The target is a DUF1700 domain-containing protein from Streptococcus equi, or possibly one domain of it: MTKQDFLDKLKQQINHLPQKDYQEIIDHFTEYFDEAGPDHEQAILKELGNPEDIAKELLKALDLPEKNRRR

The starting binder is a nanobody of 120 residues: QVKLQQSGGGLVQPGGSLRLSCAASESPSRMSIEGWYRQAPGNQRELVATIFGDFMIRYADSVKGRFTISRDNAKNTVYLQMNNLEPGDTAVYYCNLKRFDEDEEDEDYWGQGTQVTVSS

Predicted complex (target, then binder):
Amino acid sequence: MTKQDFLDKLKQQINHLPQKDYQEIIDHFTEYFDEAGPDHEQAILKELGNPEDIAKELLKALDLPEKNRRR
Amino acid sequence: QVKLQQSGGGLVQPGGSLRLSCAASESPSRMSIEGWYRQAPGNQRELVATIFGDFMIRYADSVKGRFTISRDNAKNTVYLQMNNLEPGDTAVYYCNLKRFDEDEEDEDYWGQGTQVTVSS
Repeated sequence: MTKQDFLDKLKQQINHLPQKDYQEIIDHFTEYFDEAGPDHEQAILKELGNPEDIAKELLKALDLPEKNRRR
Repeated sequence: QVKLQQSGGGLVQPGGSLRLSCAASESPSRMSIEGWYRQAPGNQRELVATIFGDFMIRYADSVKGRFTISRDNAKNTVYLQMNNLEPGDTAVYYCNLKRFDEDEEDEDYWGQGTQVTVSS
């Protein structure tokens, strides 16, 4: 899995959110990778794990609507 | 292992204010979600407020406009400012830190709990 593949999957899970929330989440993850640099990309991908699971936890913890679900 | 040490709390009259603190034993990752939960006797634990990064803050509807979550990164401490307290806010309050870390088991870390009592 690459950085771009991670971000693309994350975007798919949150693209139903208001643009402000969507962009803030994506920017935060992008900055996390960029601050660490390309030499640490694989370590960060291992740290974060599955982007679908991250999105689910973020939406739940931040009281944001889940995608394609009622409730 | 991260330890969360809570402080603050106590007995206050309706309309009063309290500030809760939650100090972490080490700096959490920027990918950590931190929050405050509460549990009254006979009820399930409920979310009060969460903060992710420096920007994404959410509140339960019952506390919006009265409670404010904040973080002091230099002190590794998260705060909950509780204003205009009501008897319905009476509960044990817990801070929580959730880390995304596949190299170690995912763990929620919880503070020890602090009692807040709002009584006329």

The target's site is mostly helical. Its hydrophobic and aromatic residues include Ile25, Phe29, Tyr32, Leu48, Ile54, Leu58, Ala61 and Leu62, and its polar ones include Asp21, Glu24, His28, Glu47 and Glu57. Numbering is sequential along each chain and follows no antibody scheme. All structures and binding outcomes here are predictions from modeled interfaces, not measurements. Each variant is compared with the reference, the best design so far. At first that is the starting nanobody, which has no reliable placement on the target.

What do the replacements F100N and E102W do in CDR3? They are predicted to impair binding. One swaps a ring for an amide and the other an acid for a ring, but neither design docks convincingly, so contacts cannot explain the result.

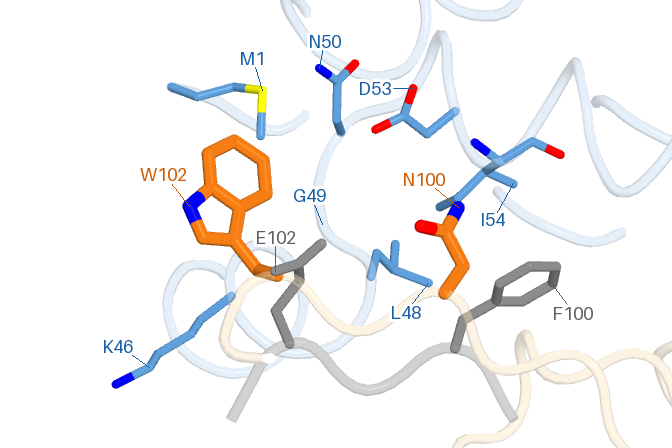
F100N and E102W near target Lys46, Leu48, Gly49 and Ile54, with old side chains gray, new ones orange and target residues blue. Only one of the repeated predictions is pictured each time, with dashes for its possible hydrogen bonds; the text counts only contacts that most of the models share.

How does CDR1 take R30K and I33Y? This pair is also predicted to impair binding. Lysine keeps the positive charge and tyrosine adds bulk, but the nanobody still finds no dependable position.

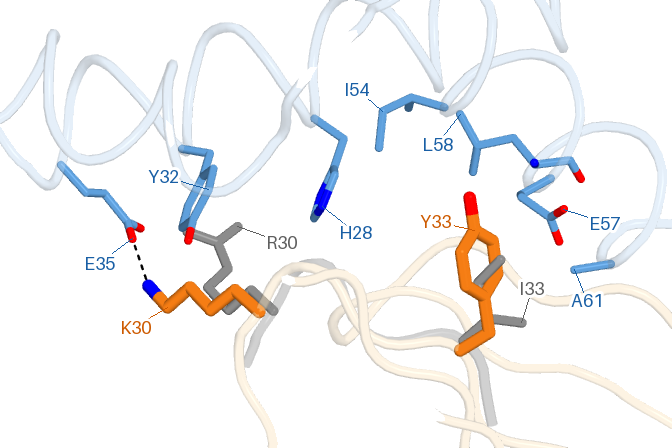
R30K and I33Y with target His28, Tyr32, Leu58 and Ala61.

What about R30T, F100Y and D103N across both loops? Binding is predicted to suffer. Two charges go and a hydroxyl joins the ring, yet the placement remains too uncertain to read.

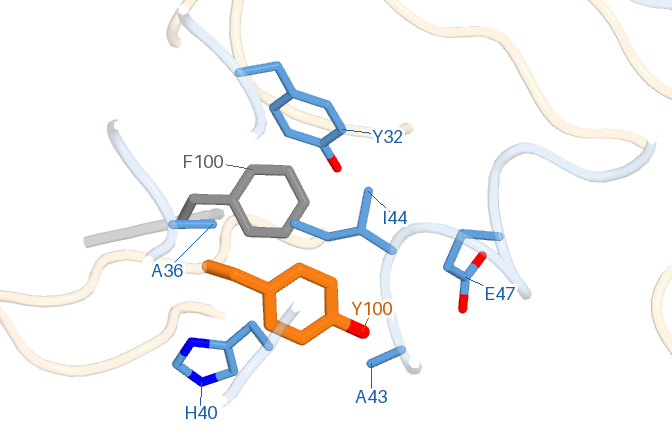
F100Y near target Tyr32, Ile44 and Glu47, with the old binder laid onto the new pose.

And R58K in CDR2 with D101T in CDR3? Predicted binding stays about level, so the starting design remains the reference. The binder's Lys58 grazes target Leu62 and Leu64, and its Thr101 brushes Glu47, contacts probably too faint to matter.

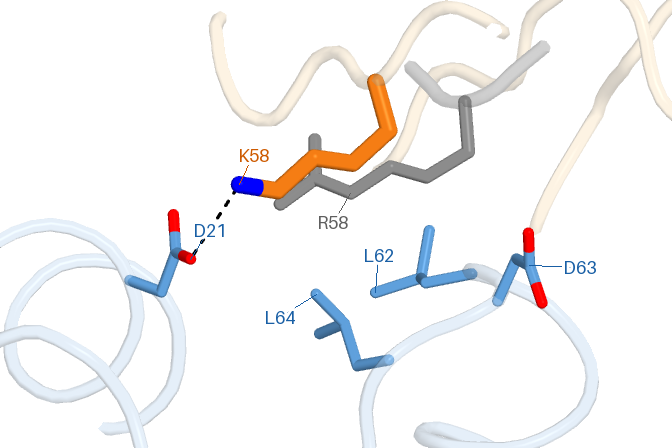
R58K beside target Asp21, Leu62 and Leu64.

What follows from R30P in CDR1 and D101R in CDR3? They are predicted to improve binding greatly, and this variant becomes the reference. The nanobody now has a defined position, with its Pro30 against target Tyr32 and a backbone hydrogen bond from that proline to target His28. Its Arg101 only skims target Glu47. Proline may stiffen the loop, and trading an acid for a base may suit this acidic surface, but their shares cannot be separated.

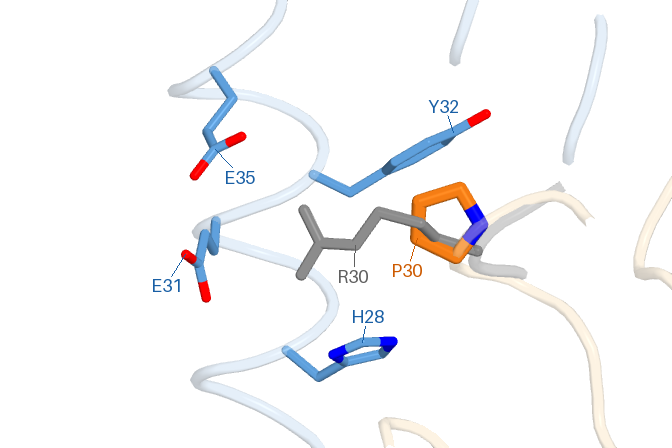
R30P with target His28, Glu31, Tyr32 and Glu35.

What does M31N do next door in CDR1? It is predicted to impair binding. The binder's Met31 lies among target His28, Phe29, Tyr32 and Leu48, whereas asparagine meets Leu48 and Ile54. Binder Pro30 picks up Phe29 and Leu48, but binder Glu102 loses its backbone hydrogen bond to Glu47. A short polar amide seems a poor substitute for a flexible, greasy chain among aromatic rings.

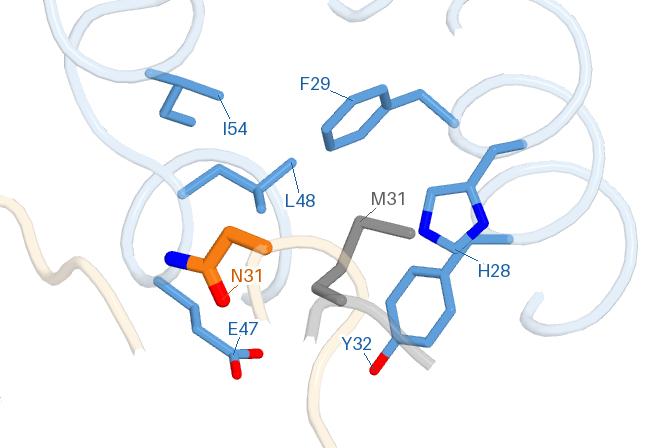
M31N among target His28, Phe29, Tyr32, Leu48 and Ile54.

Where do S29Y in CDR1 and F100V in CDR3 lead? Together they are predicted to impair binding. The binder's Tyr29 leans on target Glu47 and Leu48, more contact than serine makes. But Val100 meets target Glu57 and Ala61, where phenylalanine covers Ile54, Glu57 and Leu58. Binder Arg58 also leaves Leu62, and the backbone bond to Glu47 breaks. These losses may outweigh the new ring's contacts.

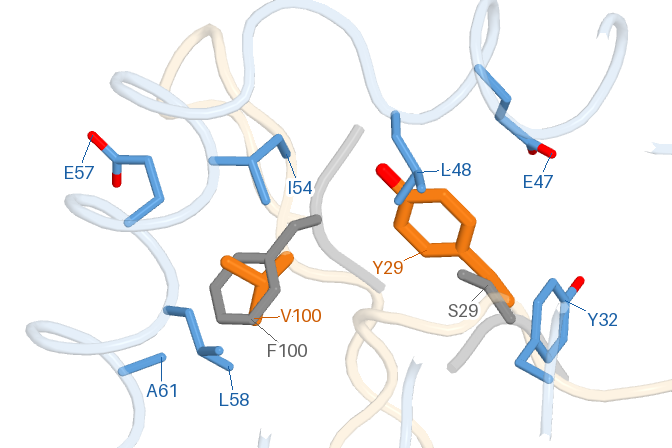
S29Y and F100V near target Glu47, Leu48, Glu57 and Ala61, with the old binder laid onto the new pose.

How do P30Y, I33Y and R101I fare together? They are predicted to impair binding severely, and the defined placement disappears. Pro30's grip on target His28 and Tyr32 is gone, as is the fit of binder Ile33 against Leu58 and Ala61. Crowding by tyrosine is plausible, but any of the three could be responsible.

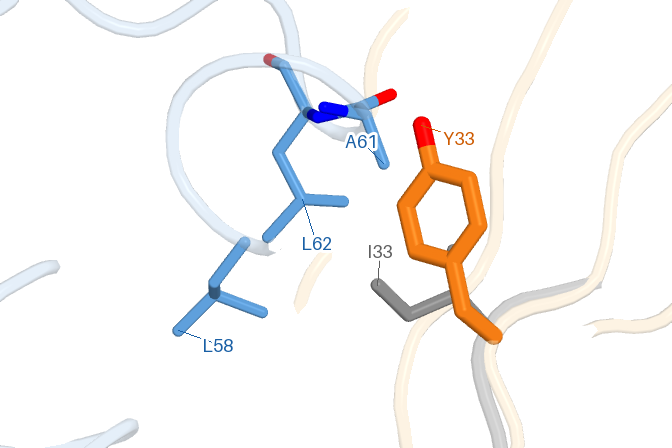
I33Y near target Leu58, Ala61 and Leu62, with the variant laid onto the earlier design's pose.

What does F100L do alone in CDR3? It is predicted to improve binding and enters the reference. Leucine gives up phenylalanine's contact with target Ile54 but keeps Glu57 and Leu58. Binder Glu102 also stops sitting close to the like charge of target Asp53. Relief of that repulsion, or an easier fit against the helix, may explain the gain.

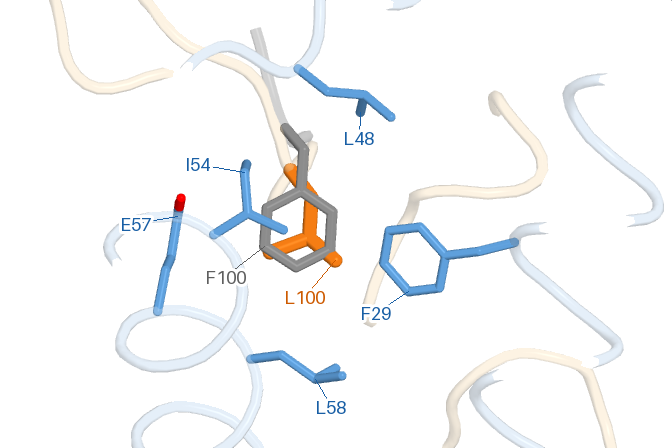
F100L with target Phe29, Ile54, Glu57 and Leu58.

And E102S, further along that loop? Predicted binding is essentially unchanged, and the reference stays. Serine keeps the backbone bond to target Glu47 and the contact with Gly49, touches Leu48, and adds hydrogen bonds to the backbone of Lys46 and Glu47. Such bonds may do little more than replace those to water.

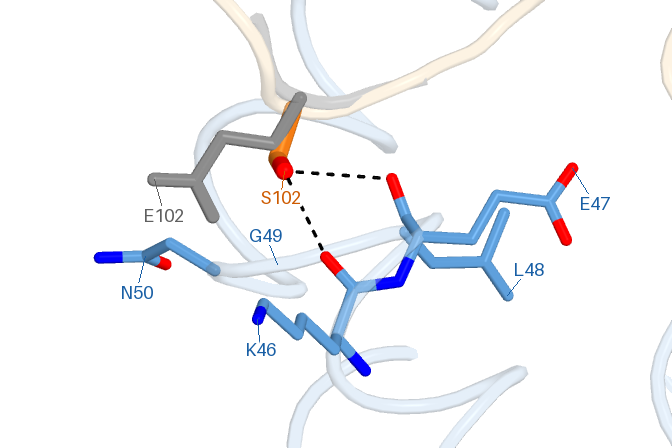
E102S beside target Lys46, Glu47, Leu48 and Gly49.

What comes of F55Q in CDR2 with L100W in CDR3? The pair is predicted to impair binding. The binder's Phe55 covers target Glu24, Ile25 and His28, while glutamine keeps only Glu24. Trp100 hydrogen-bonds to target Glu57 and reaches Ala61 but loses Leu58. The nanobody shifts: its Ile33 also leaves Leu58, and its Met31 trades His28 and Tyr32 for Ile54 and Glu57. A new hydrogen bond apparently cannot repay so much disturbed packing.

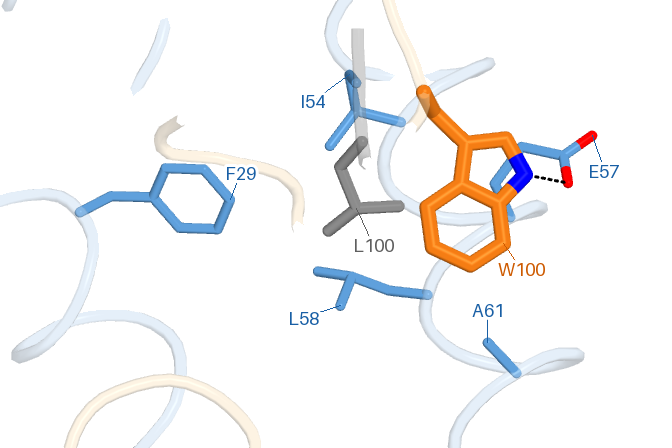
L100W with target Ile54, Glu57, Leu58 and Ala61.

What happens with I33V in CDR1? Binding is predicted to improve, and valine is carried forward. One carbon shorter, it keeps target Ala61 but drops Leu58, while binder Phe55 loses His28. The contacts do not explain the gain, though a smaller side chain may ease a tight fit.

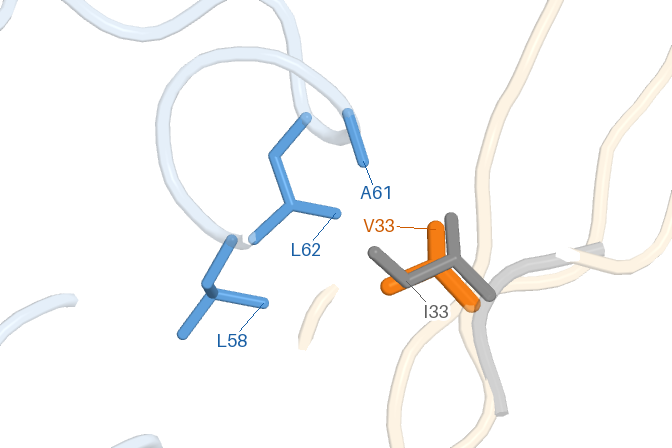
I33V facing target Leu58, Ala61 and Leu62.

What of P30I, G53D and L100D, one in each CDR? A steep fall in binding is predicted, with no credible placement left. The proline by target Tyr32 is removed, the glycine just touching target His28 gains a charged side chain, and an acid replaces the leucine beside target Glu57 and Leu58. Repulsion is a reasonable suspect, but no replacement is isolated.

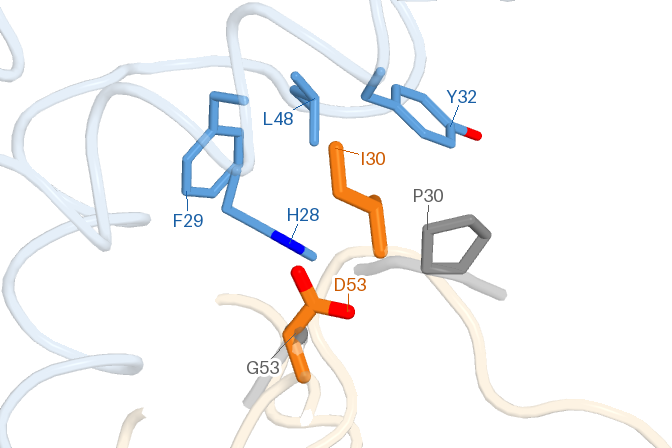
P30I and G53D near target His28, Phe29, Tyr32 and Leu48.

How does M56I play out in CDR2? It is predicted to impair binding sharply. The binder's Met56 reaches target Asp21, Ile25 and Leu62, while isoleucine holds no lasting contact. The nanobody shifts, and despite a few new contacts elsewhere, its Met31 loses His28, Tyr32 and Leu48. Both side chains are hydrophobic, so methionine's unbranched reach is probably what counts.

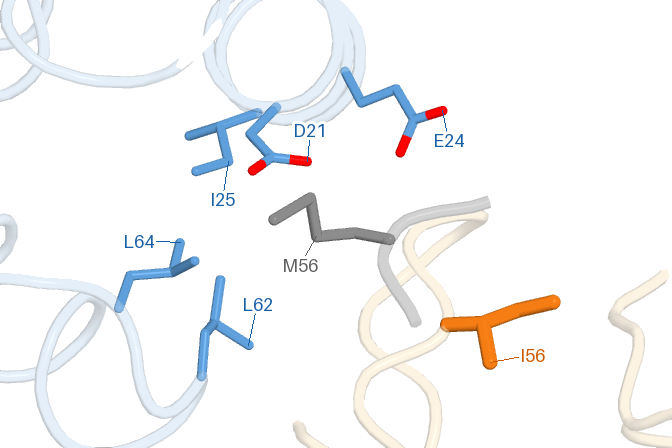
M56I with target Asp21, Glu24, Ile25 and Leu62.

What do T50V and R58Y in CDR2 do alongside E102S? The three are predicted to improve binding and join the reference. The binder's Val50 rests on target Leu62, which threonine only grazes. Its Tyr58 keeps arginine's contacts with Leu62 and Leu64, and both touches and hydrogen-bonds to Asp21. Binder Val33 gains Leu62, Met56 trades Asp21 for His28, and Ser102 again bonds to the backbone of Lys46 and Glu47. Since E102S alone is neutral, the CDR2 pair is the likelier source, perhaps by covering Leu62 more fully.

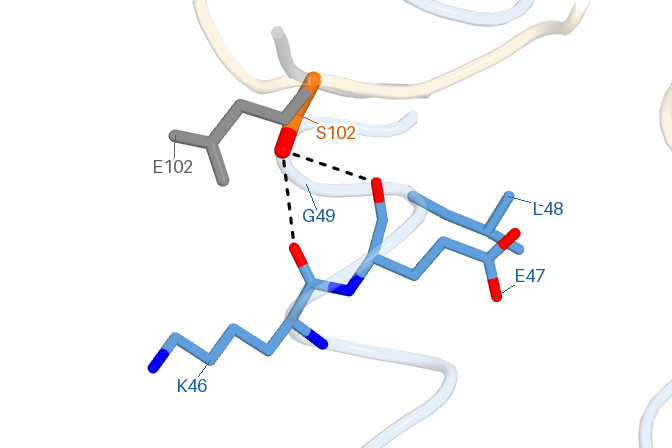
E102S with target Lys46, Glu47, Leu48 and Gly49.

And G53L in CDR2 with L100N in CDR3? They are predicted to impair binding heavily and leave the placement unresolved, so the reference stands. Leucine may not fit where glycine approaches target His28, and asparagine offers less greasy surface to target Leu58. Either or both could be the cause.

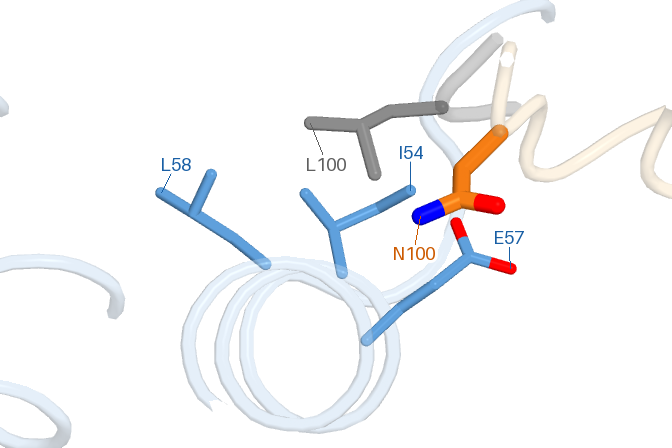
L100N near target Ile54, Glu57 and Leu58, with the variant laid onto the earlier design's pose.

The best design carries R30P, I33V, T50V, R58Y, F100L, D101R and E102S, has a confidently modeled interface, and is predicted to bind far better than the start: QVKLQQSGGGLVQPGGSLRLSCAASESPSPMSVEGWYRQAPGNQRELVAVIFGDFMIYYADSVKGRFTISRDNAKNTVYLQMNNLEPGDTAVYYCNLKRLRSDEEDEDYWGQGTQVTVSS

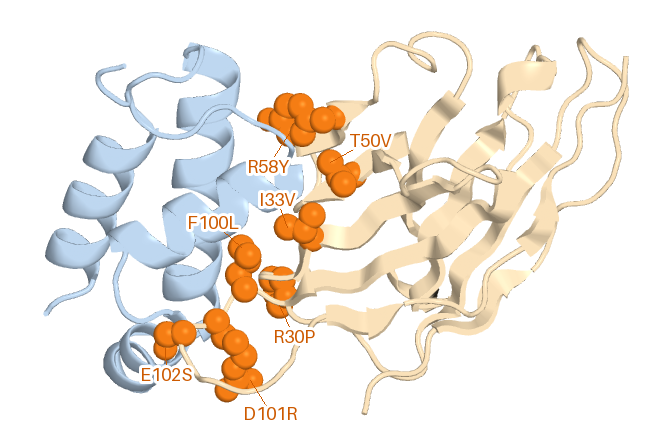
The final complex, with the target pale blue, the binder pale orange and side chains that differ from the start as orange spheres.

What, then, does this target want? The predictions favor hydrophobic side chains of well-matched size. In CDR1, the binder's Pro30 and Met31 hold the target's patch around His28 and Tyr32, and the small Val33 meets Ala61 and Leu62. In CDR2, Val50 and Tyr58 cover target Leu62, Phe52 lies against His28, Phe29 and Leu58, Phe55 meets Glu24, and the flexible Met56 spans Glu24, Ile25 and His28. In CDR3, Leu100 suits target Glu57 and Leu58 better than phenylalanine does. Polar links complete the interface: binder Tyr58 hydrogen-bonds to Asp21, Arg99 forms a salt bridge with Glu47, and position 102, as serine or glutamate, bonds to Glu47's backbone.

The predictions most clearly disfavor asparagine at binder position 31 and isoleucine at 56. With less certainty, since these come only in combinations, they argue against replacing Pro30, Gly53 or Phe55, against tyrosine at 33, and against polar or very bulky residues at 100.